Substitutions in an antibody Fv against a bacterial plasmid stabilization protein

The target is a bacterial plasmid stabilization protein: MYRIVLSERFQKELKKKIKQDPKLWQKVTKTLKLLSKDINHPSLRLHKLSGRNNWSVSVSKSYRIMINLDNGIIFCVKSGTHEEVY

The starting Fv, numbered sequentially along each chain: VH: EVQLLESGGGLVQPGGSLRLSCAASGFTFSSYNMSWVRQAPGKGLEWVSSIEDIFGFTYYADSVKGRFTISRDNSKNTLYLQMNSLRAEDTAVYYCAREVNSVERNYPGFDVWGQGTTVTVSS VL: QAVLTQPASLSASPGASASLTCTLRSGFNVGRFHFYWYQQKPGSPPQYLLRYYSDSDKQQGSGVPSRFSGSKDASANAGILLISGLQSEDEADYYCMIAYGQYWVFGGGTKLTVL

Here is the predicted structure of the unmutated complex.
């Protein structure tokens, strides 16, 4: 199991998006719980990003989270659409 | 001034229960991860449990998993530790600690500590 | 087997420097970890001193004098707390800590005696 740590940037971005789409809260919560318990679950669609140590995970078709994996810690760095994350 | 004040410690028999509280003031409590760290008499520091500020994810040391429950009430600026099935090795000073908050990277450590509350488990 | 090992005690003279080591267990790479350092005086809670990952990625605790600094010794697989210009008030217990998976892991602590 992994520890989930949220960056201040991630928290600010998420709060803005939730105001526009309140259902996003529950989707993010479900994704983070799954990521902590089973990082290899196919629905996460975990993809290595350019620049080392960075990965993308899917929350929905239109929303992704950029993470860093370090020593069993998952840092949620930022979130957004495909273009905002990549 | 940032302050953390623990309470709820005391003497309890093995198998008993206690609930610790930590009253926070001087900062936006709901924006910080919080932890419990303990120190047995004459011993070093041992991390016990942490709780995340937004989604409420909880983490436990193996020695307390299944017996202790961390929780928080952001409306009361209070952190809790429910301790069940207490054992002699749980005897310690229990500290409430605030995790470091950063803008770009979240490399948590403990920047503010309370004065501690003493738990003694003895028959 | 302990993840972090600190010597139980260390003595140094006023005005000198003390180098406190925090050695990672075999199989861990010191270059991969942020080392957190805490000072604890008798009867008081621990106080945060600093975090060290690299010279470009470190943090001094609020109000902590610059004579406290962090480093790493790769050959010893250890984090290092350096205290220069030792003063009598530096006499305390010092703990290192790392994040490892879901755990925060402390070293056993070093009692620093000044003279």
């Amino acid at each position: 199991m992994y520890r989930i740590v949220l960056s201040e940037r991630f928290q600010k971005e998420l709060k803005k998006k939730i105001k526009q789409d309140p259902k996003l809260w529950q989707k993010v919560t479900k994704t983070l719980k799954l990521l902590s318990k089973d990082i290899n679950h196919p629905s996460l669609r975990l993809h290595k990003l350019s620049g080392r140590n960075n990965w993308s995970v899917s929350v929905s078709k239109s929303y992704r989270i950029m993470i860093n994996l370090d020593n069993g810690i998952i840092f949620c760095v930022k979130s957004g659409t495909h273009e905002e994350v990549y | 001034e940032v302050q953390l004040l623990e309470s709820g410690g005391g003497l309890v028999q093995p198998g008993g229960s206690l609930r610790l509280s930590c009253a926070a003031s001087g900062f936006t409590f709901s924006s910080y991860n919080m932890s419990w760290v303990r120190q047995a008499p004459g011993k070093g520091l041992e991390w016990v449990s942490s709780i995340e500020d937004i989604f409420g994810f909880t983490y436990y040391a193996d020695s307390v998993k299944g017996r202790f429950t961390i929780s928080r009430d952001n409306s009361k600026n209070t952190l809790y530790l429910q301790m069940n099935s207490l054992r002699a090795e749980d005897t310690a000073v229990y500290y409430c600690a605030r995790e470091v908050n950063s803008v770009e990277r979240n490399y948590p450590g403990f920047d503010v500590w309370g004065q501690g509350t003493t738990v003694t488990v003895s028959s | 087997q302990a993840v972090l090992t600190q010597p139980a005690s260390l003595s140094a003279s006023p005005g000198a420097s003390a180098s406190l080591t925090c050695t990672l267990r075999s199989g861990f790479n010191v270059g991969r970890f942020h080392f957190y350092w805490y000072q604890q005086k008798p009867g008081s809670p621990p106080q945060y001193l600093l975090r060290y990952y690299s010279d470009s990625d470190k943090q001094q605790g609020s109000g902590v004098p610059s004579r406290f600094s962090g480093s790493k010794d790769a050959s010893a697989n250890a984090g290092i707390l350096l205290i220069s210009g030792l003063q009598s008030e530096d006499e305390a217990d010092y703990y290192c800590m790392i994040a490892y998976g879901q755990y925060w892991v402390f070293g056993g602590g070093t009692k620093l005696t000044v003279l």

All structures and binding changes here are computed predictions, not laboratory measurements.

1. Is VH p.Ser50Glu likely to gain or lose affinity for the target? Prediction: likely to lose it. In the parent, the best design so far, VH Ser50 of CDR-H2 only grazes target Arg3. Glutamate might seem a natural partner for arginine, but the variant cannot be placed reliably on the target. Perhaps the longer side chain lacks room.

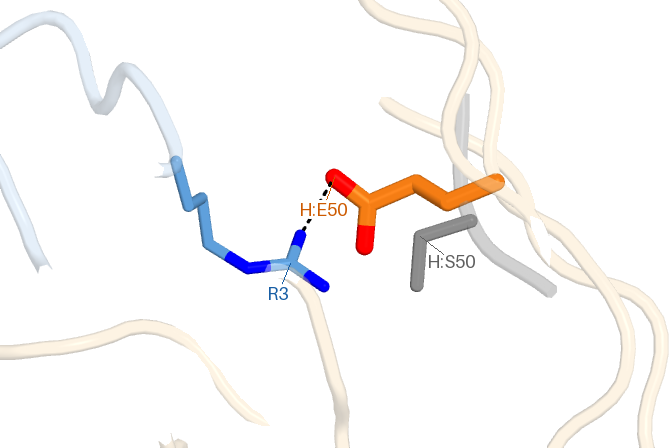
VH p.Ser50Glu beside target Arg3, with the old side chain gray, the new one orange and the target blue. These views use one predicted model apiece and draw its polar contacts as dashes; the discussion ignores those that don't recur across predictions.

2. Is VH p.Ile54Phe + VH p.Phe55Glu a stronger binder? Prediction: no, a far weaker one. In CDR-H2, VH Ile54 rests against target Leu6, Gln11 and Trp25, while VH Phe55 nestles among target Leu6, Leu14, Trp25, Val28, Thr29 and Leu32. No dependable complex emerges. A charge in that greasy patch is probably costly, though this round cannot separate the substitutions.

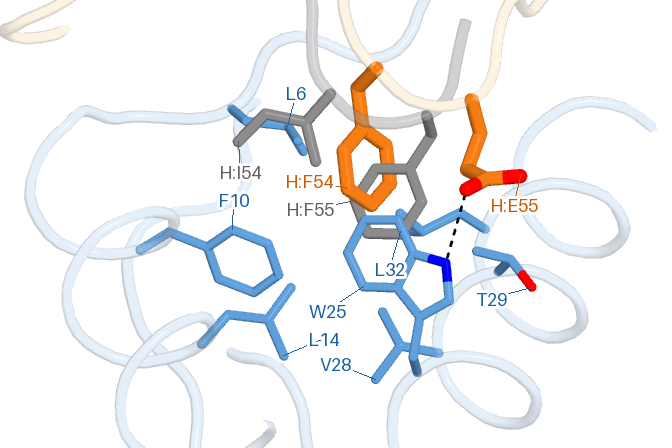
VH p.Ile54Phe + VH p.Phe55Glu with target Leu6, Phe10, Leu14, Trp25, Val28, Thr29 and Leu32.

3. Is binding better after VH p.Phe55Met + VL p.Gln102Tyr, or not? Prediction: not, it is far worse. VL Gln102 in CDR-L3 lies along target Met1, Tyr2 and Arg3, hydrogen bonding to the Tyr2 backbone and, through its own backbone, to Arg3. The variant's placement is uncertain, and either disturbing these bonds or losing the VH ring could be responsible.

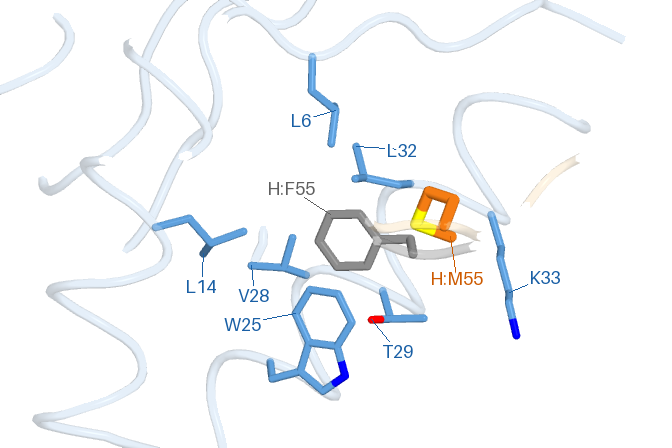
VH p.Phe55Met with target Leu6, Leu14, Trp25, Val28, Thr29, Leu32 and Lys33.

4. Should VH p.Phe55Leu gain or lose affinity? Prediction: it should lose a great deal. Leucine keeps the position hydrophobic, yet gives no trustworthy binding mode. The patch around target Leu14 and Trp25 seems to need the size and flat face of phenylalanine as well.

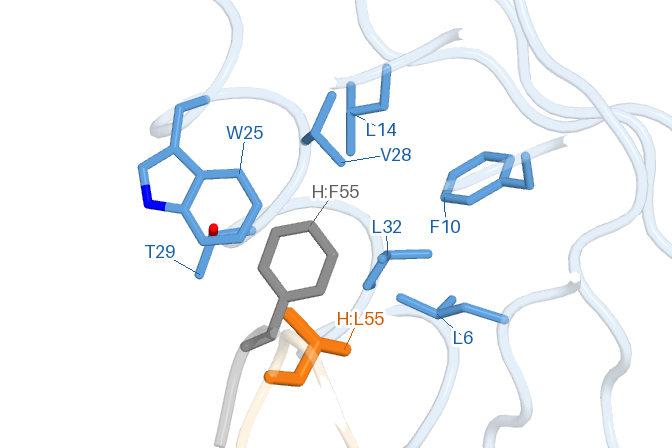
VH p.Phe55Leu with target Leu6, Phe10, Leu14, Trp25, Val28, Thr29 and Leu32.

5. Does VH p.Glu99Val + VL p.Gly101Leu make a stronger binder? Prediction: no, a weaker one. VH Glu99 in CDR-H3 forms a salt bridge with target Arg3, and VL Gly101 in CDR-L3 bonds backbone to backbone with target Asn71. Valine cannot keep the bridge, and leucine may crowd the backbone pairing, but without a reliable complex both explanations remain tentative.

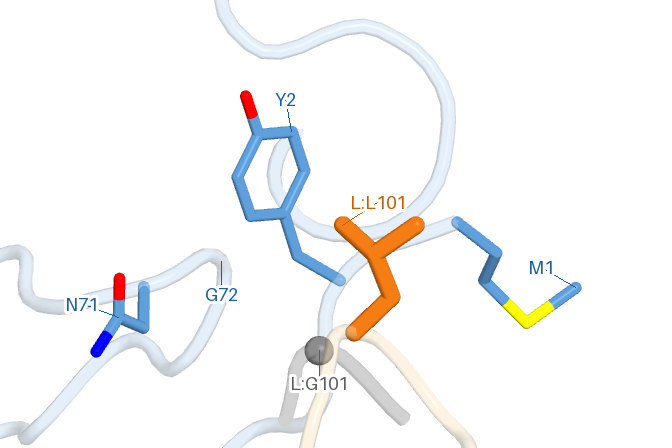
VL p.Gly101Leu with target Met1, Tyr2, Asn71 and Gly72.

6. Is binding better after VH p.Phe55Glu alone? Prediction: no, far worse. A carboxylate replaces the ring that meets the target's hydrophobic patch, and no convincing fit remains. This substitution is enough to produce a loss like that of round 2.

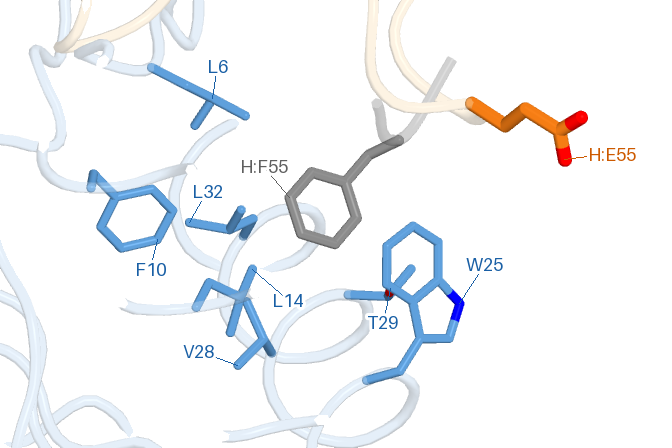
VH p.Phe55Glu, laid onto the parent's pose, with target Leu6, Phe10, Leu14, Trp25, Val28, Thr29 and Leu32.

7. Is VL p.Tyr100Asn + VL p.Gly101Ala likely to gain or lose affinity? Prediction: likely to lose it. VL Tyr100 only brushes target Asn71, where VL Gly101 makes its backbone hydrogen bond. The new contacts are uncertain. Together with round 5, this suggests that glycine suits the close approach, although neither round isolates it.

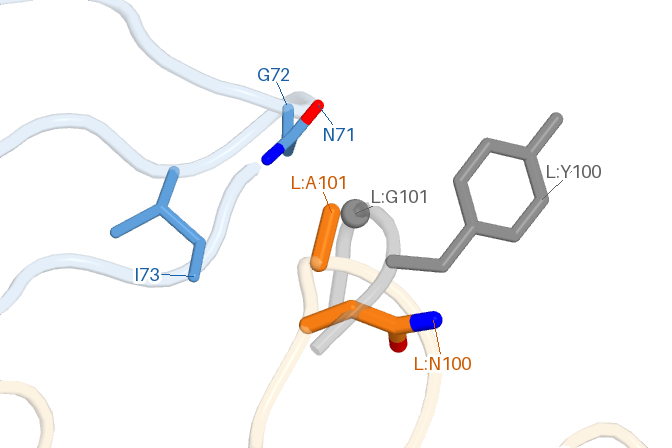
VL p.Tyr100Asn + VL p.Gly101Ala with target Asn71, Gly72 and Ile73.

8. Is VH p.Ile54Phe alone a stronger binder? Prediction: yes, far stronger. The ring keeps target Leu6 and Gln11 and trades Trp25 for Leu14 and Lys15, plausibly covering more of that helix. Elsewhere, VH Phe57 reaches target Thr29, and VH Asn101 hydrogen bonds to target Glu8. The glutamate in round 2 evidently masks this benefit. This variant becomes the parent.

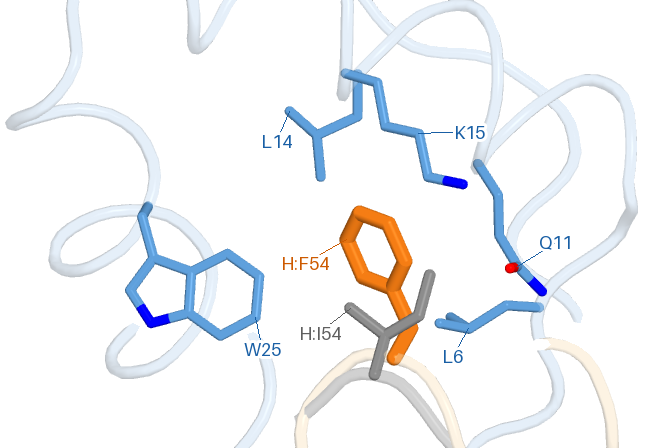
VH p.Ile54Phe with target Leu6, Gln11, Leu14, Lys15 and Trp25.

9. Is binding better after VH p.Phe54Leu, or not? Prediction: not, it is worse. Leucine falls back on target Leu6, Gln11 and Trp25, just like isoleucine, and the neighboring contacts with target Thr29 and Glu8 disappear. A branched aliphatic side chain seems too short to reach target Leu14 and Lys15.

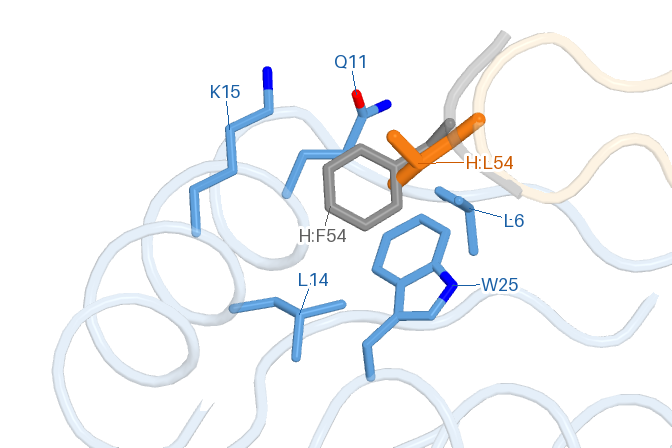
VH p.Phe54Leu with target Leu6, Gln11, Leu14, Lys15 and Trp25.

10. Should VL p.Arg32Tyr + VL p.Trp104Phe gain or lose affinity? Prediction: it should gain. VL position 32 in CDR-L1 gives up a salt bridge to target Asp70 but keeps its backbone bond to Asn71, and the smaller CDR-L3 ring still meets target Arg3. VH Arg105 now bridges to target Asp70, VH Tyr59 gains target Met1 and VH Pro108 gains target Phe75, while VH Glu52 leaves target Leu6. This resettling may explain the gain, and both substitutions are carried forward.

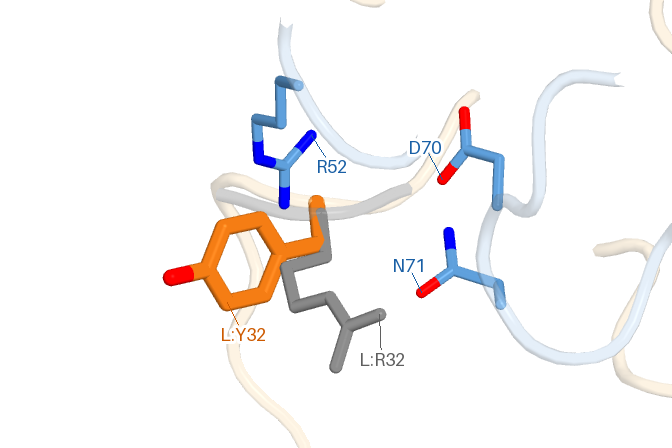
VL p.Arg32Tyr with target Arg52, Asp70 and Asn71.

11. Is VH p.Arg105Asp a stronger binder? Prediction: no, weaker. This CDR-H3 arginine pairs with target Asp70, hydrogen bonds to Asn68 and leans on Phe75. Aspartate holds no lasting contact, presumably because it is short and shares the charge of Asp70. A new contact between VH Phe55 and target Phe10 does not compensate.

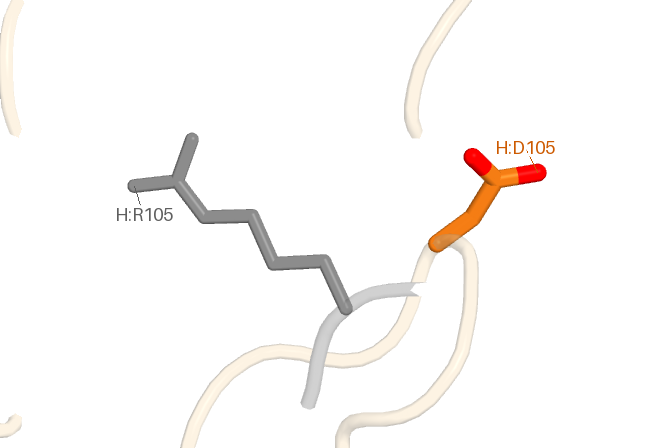
VH p.Arg105Asp, with the parent laid onto the new pose and no target residue near enough to draw.

12. Is binding better after VH p.Phe57Tyr? Prediction: no, it is worse. This CDR-H2 ring keeps target Ile4, Thr29, Leu32 and Lys33 and adds a hydrogen bond to the Thr29 backbone. However, VH Tyr59 loses target Met1 and VL Tyr100 loses target Asn71. The new bond may not repay the cost of stripping water from the hydroxyl.

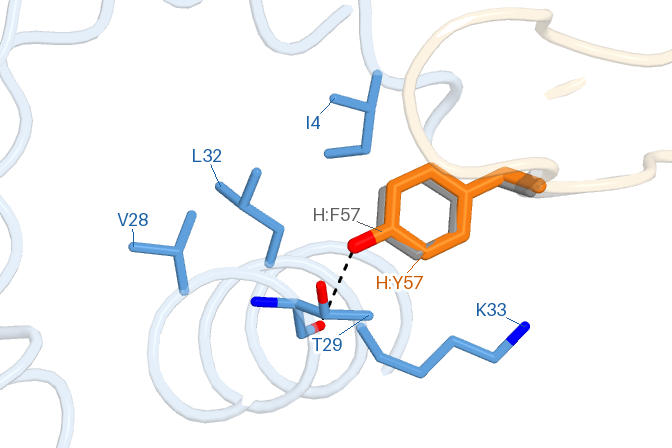
VH p.Phe57Tyr with target Ile4, Val28, Thr29, Leu32 and Lys33.

13. Is VH p.Phe54Pro likely to gain or lose affinity? Prediction: likely to lose it heavily. In this parent the ring touches target Leu6, Gln11, Leu14, Lys15 and Trp25, whereas proline retains only Trp25. Contacts with target Thr29, Met1 and Asn71 also slip elsewhere. Besides offering less surface, proline may distort the loop.

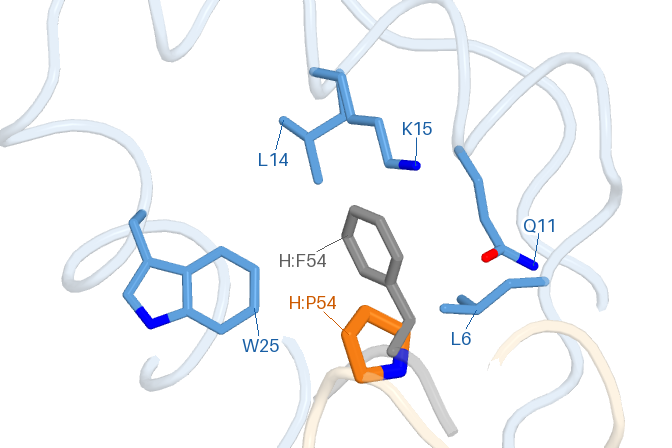
VH p.Phe54Pro with target Leu6, Gln11, Leu14, Lys15 and Trp25.

14. Does VH p.Phe55Thr + VH p.Tyr59Glu make a stronger binder? Prediction: no, a much weaker one. VH Tyr59 in CDR-H2 lies against target Met1 and Arg3 and hydrogen bonds to the Ile4 backbone. With both rings gone, the variant has no credible placement. Given rounds 4 and 6, losing VH Phe55 could suffice, so the tyrosine's share is unknown.

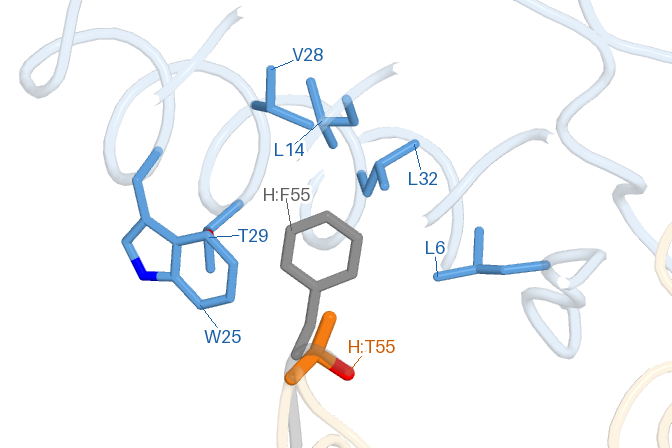
VH p.Phe55Thr, laid onto the parent's pose, with target Leu6, Leu14, Trp25, Val28, Thr29 and Leu32.

15. Is binding better after VH p.Arg105Lys + VL p.Phe104Tyr, or not? Prediction: not, it is far worse. Lysine keeps the charge but merely skims target Asn68 and Asp70, while tyrosine still meets target Arg3. Packing at target Met1, Phe75 and Asn71 is reduced. Arginine's broad hydrogen-bonding tip may matter here, or the added hydroxyl may fit poorly.

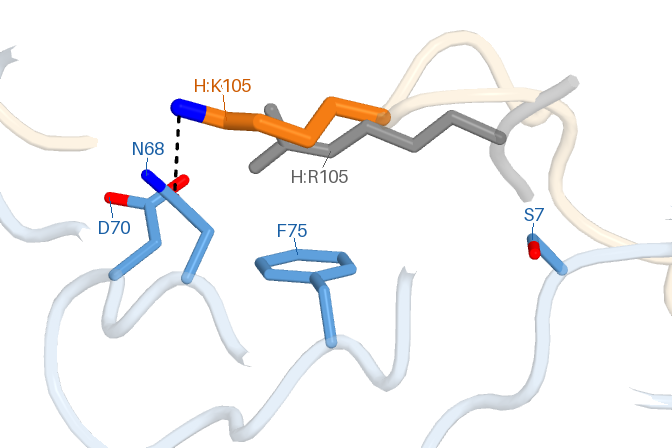
VH p.Arg105Lys with target Ser7, Asn68, Asp70 and Phe75.

16. Should VH p.Pro108Ile + VL p.Tyr32Arg gain or lose affinity? Prediction: it should gain. The CDR-H3 proline sits against target Val5, Ile73 and Phe75, whereas isoleucine only grazes Arg3, Val5 and Ile73, which hardly explains a gain. The restored VL Arg32 takes over the bridge to target Asp70 from VH Arg105. VH Asn101 and Val103 settle onto target Val5, the latter also onto Leu6, so the loop may sit better overall. This variant becomes the parent.

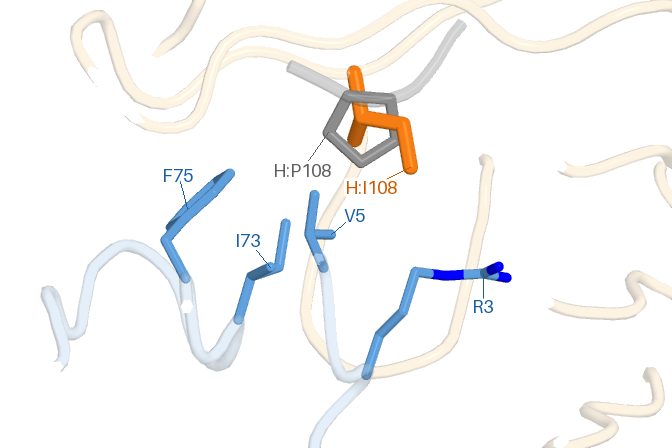
VH p.Pro108Ile with target Arg3, Val5, Ile73 and Phe75.

17. Is VL p.Tyr100Thr a stronger binder? Prediction: no, it binds about as well. Tyrosine's packing against target Asn71 gives way to glancing contact with Asn71 and Ile73, and VL Arg32 comes near the like-charged target Arg52. The ring appears dispensable here, but the parent stays.

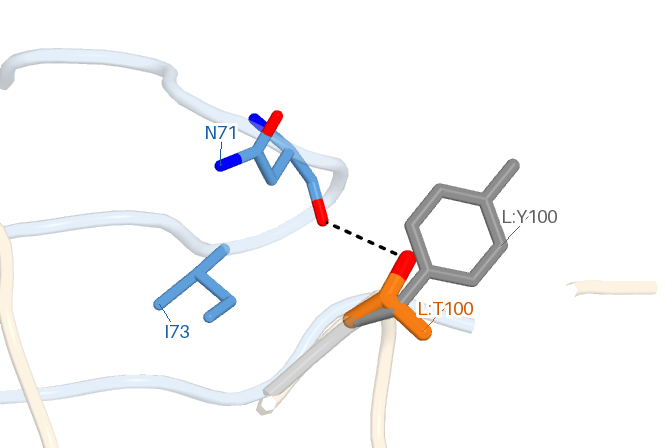
VL p.Tyr100Thr with target Asn71 and Ile73.

18. Is binding better after VH p.Asp53Asn + VH p.Arg105Lys? Prediction: no better, about unchanged. In CDR-H2, asparagine adds a hydrogen bond to target Gln11 where aspartate has no stable contact. Neither residue at VH position 105 now engages the target steadily, which may be why lysine is tolerated. The parent is kept.

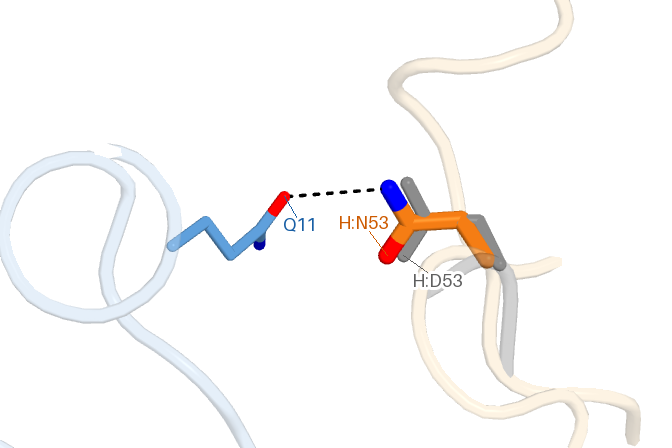
VH p.Asp53Asn with target Gln11.

The best design comes from round 16 and is predicted to bind far better than the start. It carries VH p.Ile54Phe + VH p.Pro108Ile + VL p.Trp104Phe: VH: EVQLLESGGGLVQPGGSLRLSCAASGFTFSSYNMSWVRQAPGKGLEWVSSIEDFFGFTYYADSVKGRFTISRDNSKNTLYLQMNSLRAEDTAVYYCAREVNSVERNYIGFDVWGQGTTVTVSS VL: QAVLTQPASLSASPGASASLTCTLRSGFNVGRFHFYWYQQKPGSPPQYLLRYYSDSDKQQGSGVPSRFSGSKDASANAGILLISGLQSEDEADYYCMIAYGQYFVFGGGTKLTVL

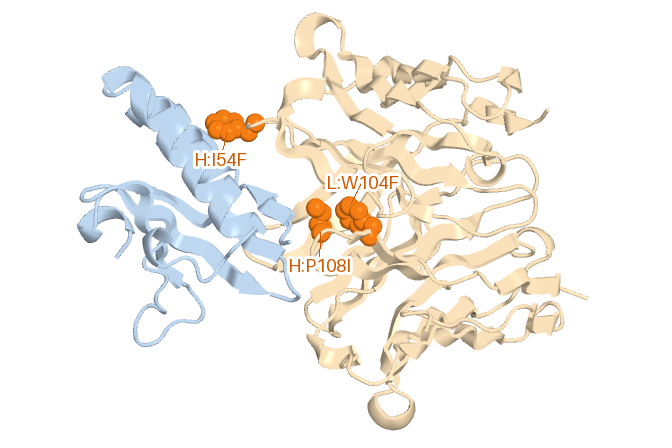
The final complex, with the target pale blue, the binder pale orange and side chains that differ from the start as orange spheres.

What does this target want from a binder? Above all, the predictions favor phenylalanines at VH positions 54, 55 and 57, covering the largely hydrophobic surface around target Leu6, Leu14, Trp25 and Leu32. Leucine falls short at 54 and 55. Proline at 54 and glutamate at 55 are very costly, and even an added hydroxyl at 57 is disfavored.

Around target Arg3, the favored design keeps the small VH Ser50, the acidic VH Glu99, and rings at VH Tyr59 and VL Phe104, with VL Gln102 supplying a backbone bond. A further acid at VH position 50 is best avoided. VL Gly101 holds the backbone of target Asn71, VH Val103 covers target Val5 and Leu6, and an arginine pairs with target Asp70, here from VL position 32. Most support for these positions comes from paired substitutions or contacts alone, so it is less certain.

VL position 100 and VH positions 53 and 105 tolerate the substitutions tried in the final parent, although replacing VH Arg105 with aspartate lowers predicted binding while it holds the salt bridge. An extra hydrogen bond is no guarantee of better predicted affinity.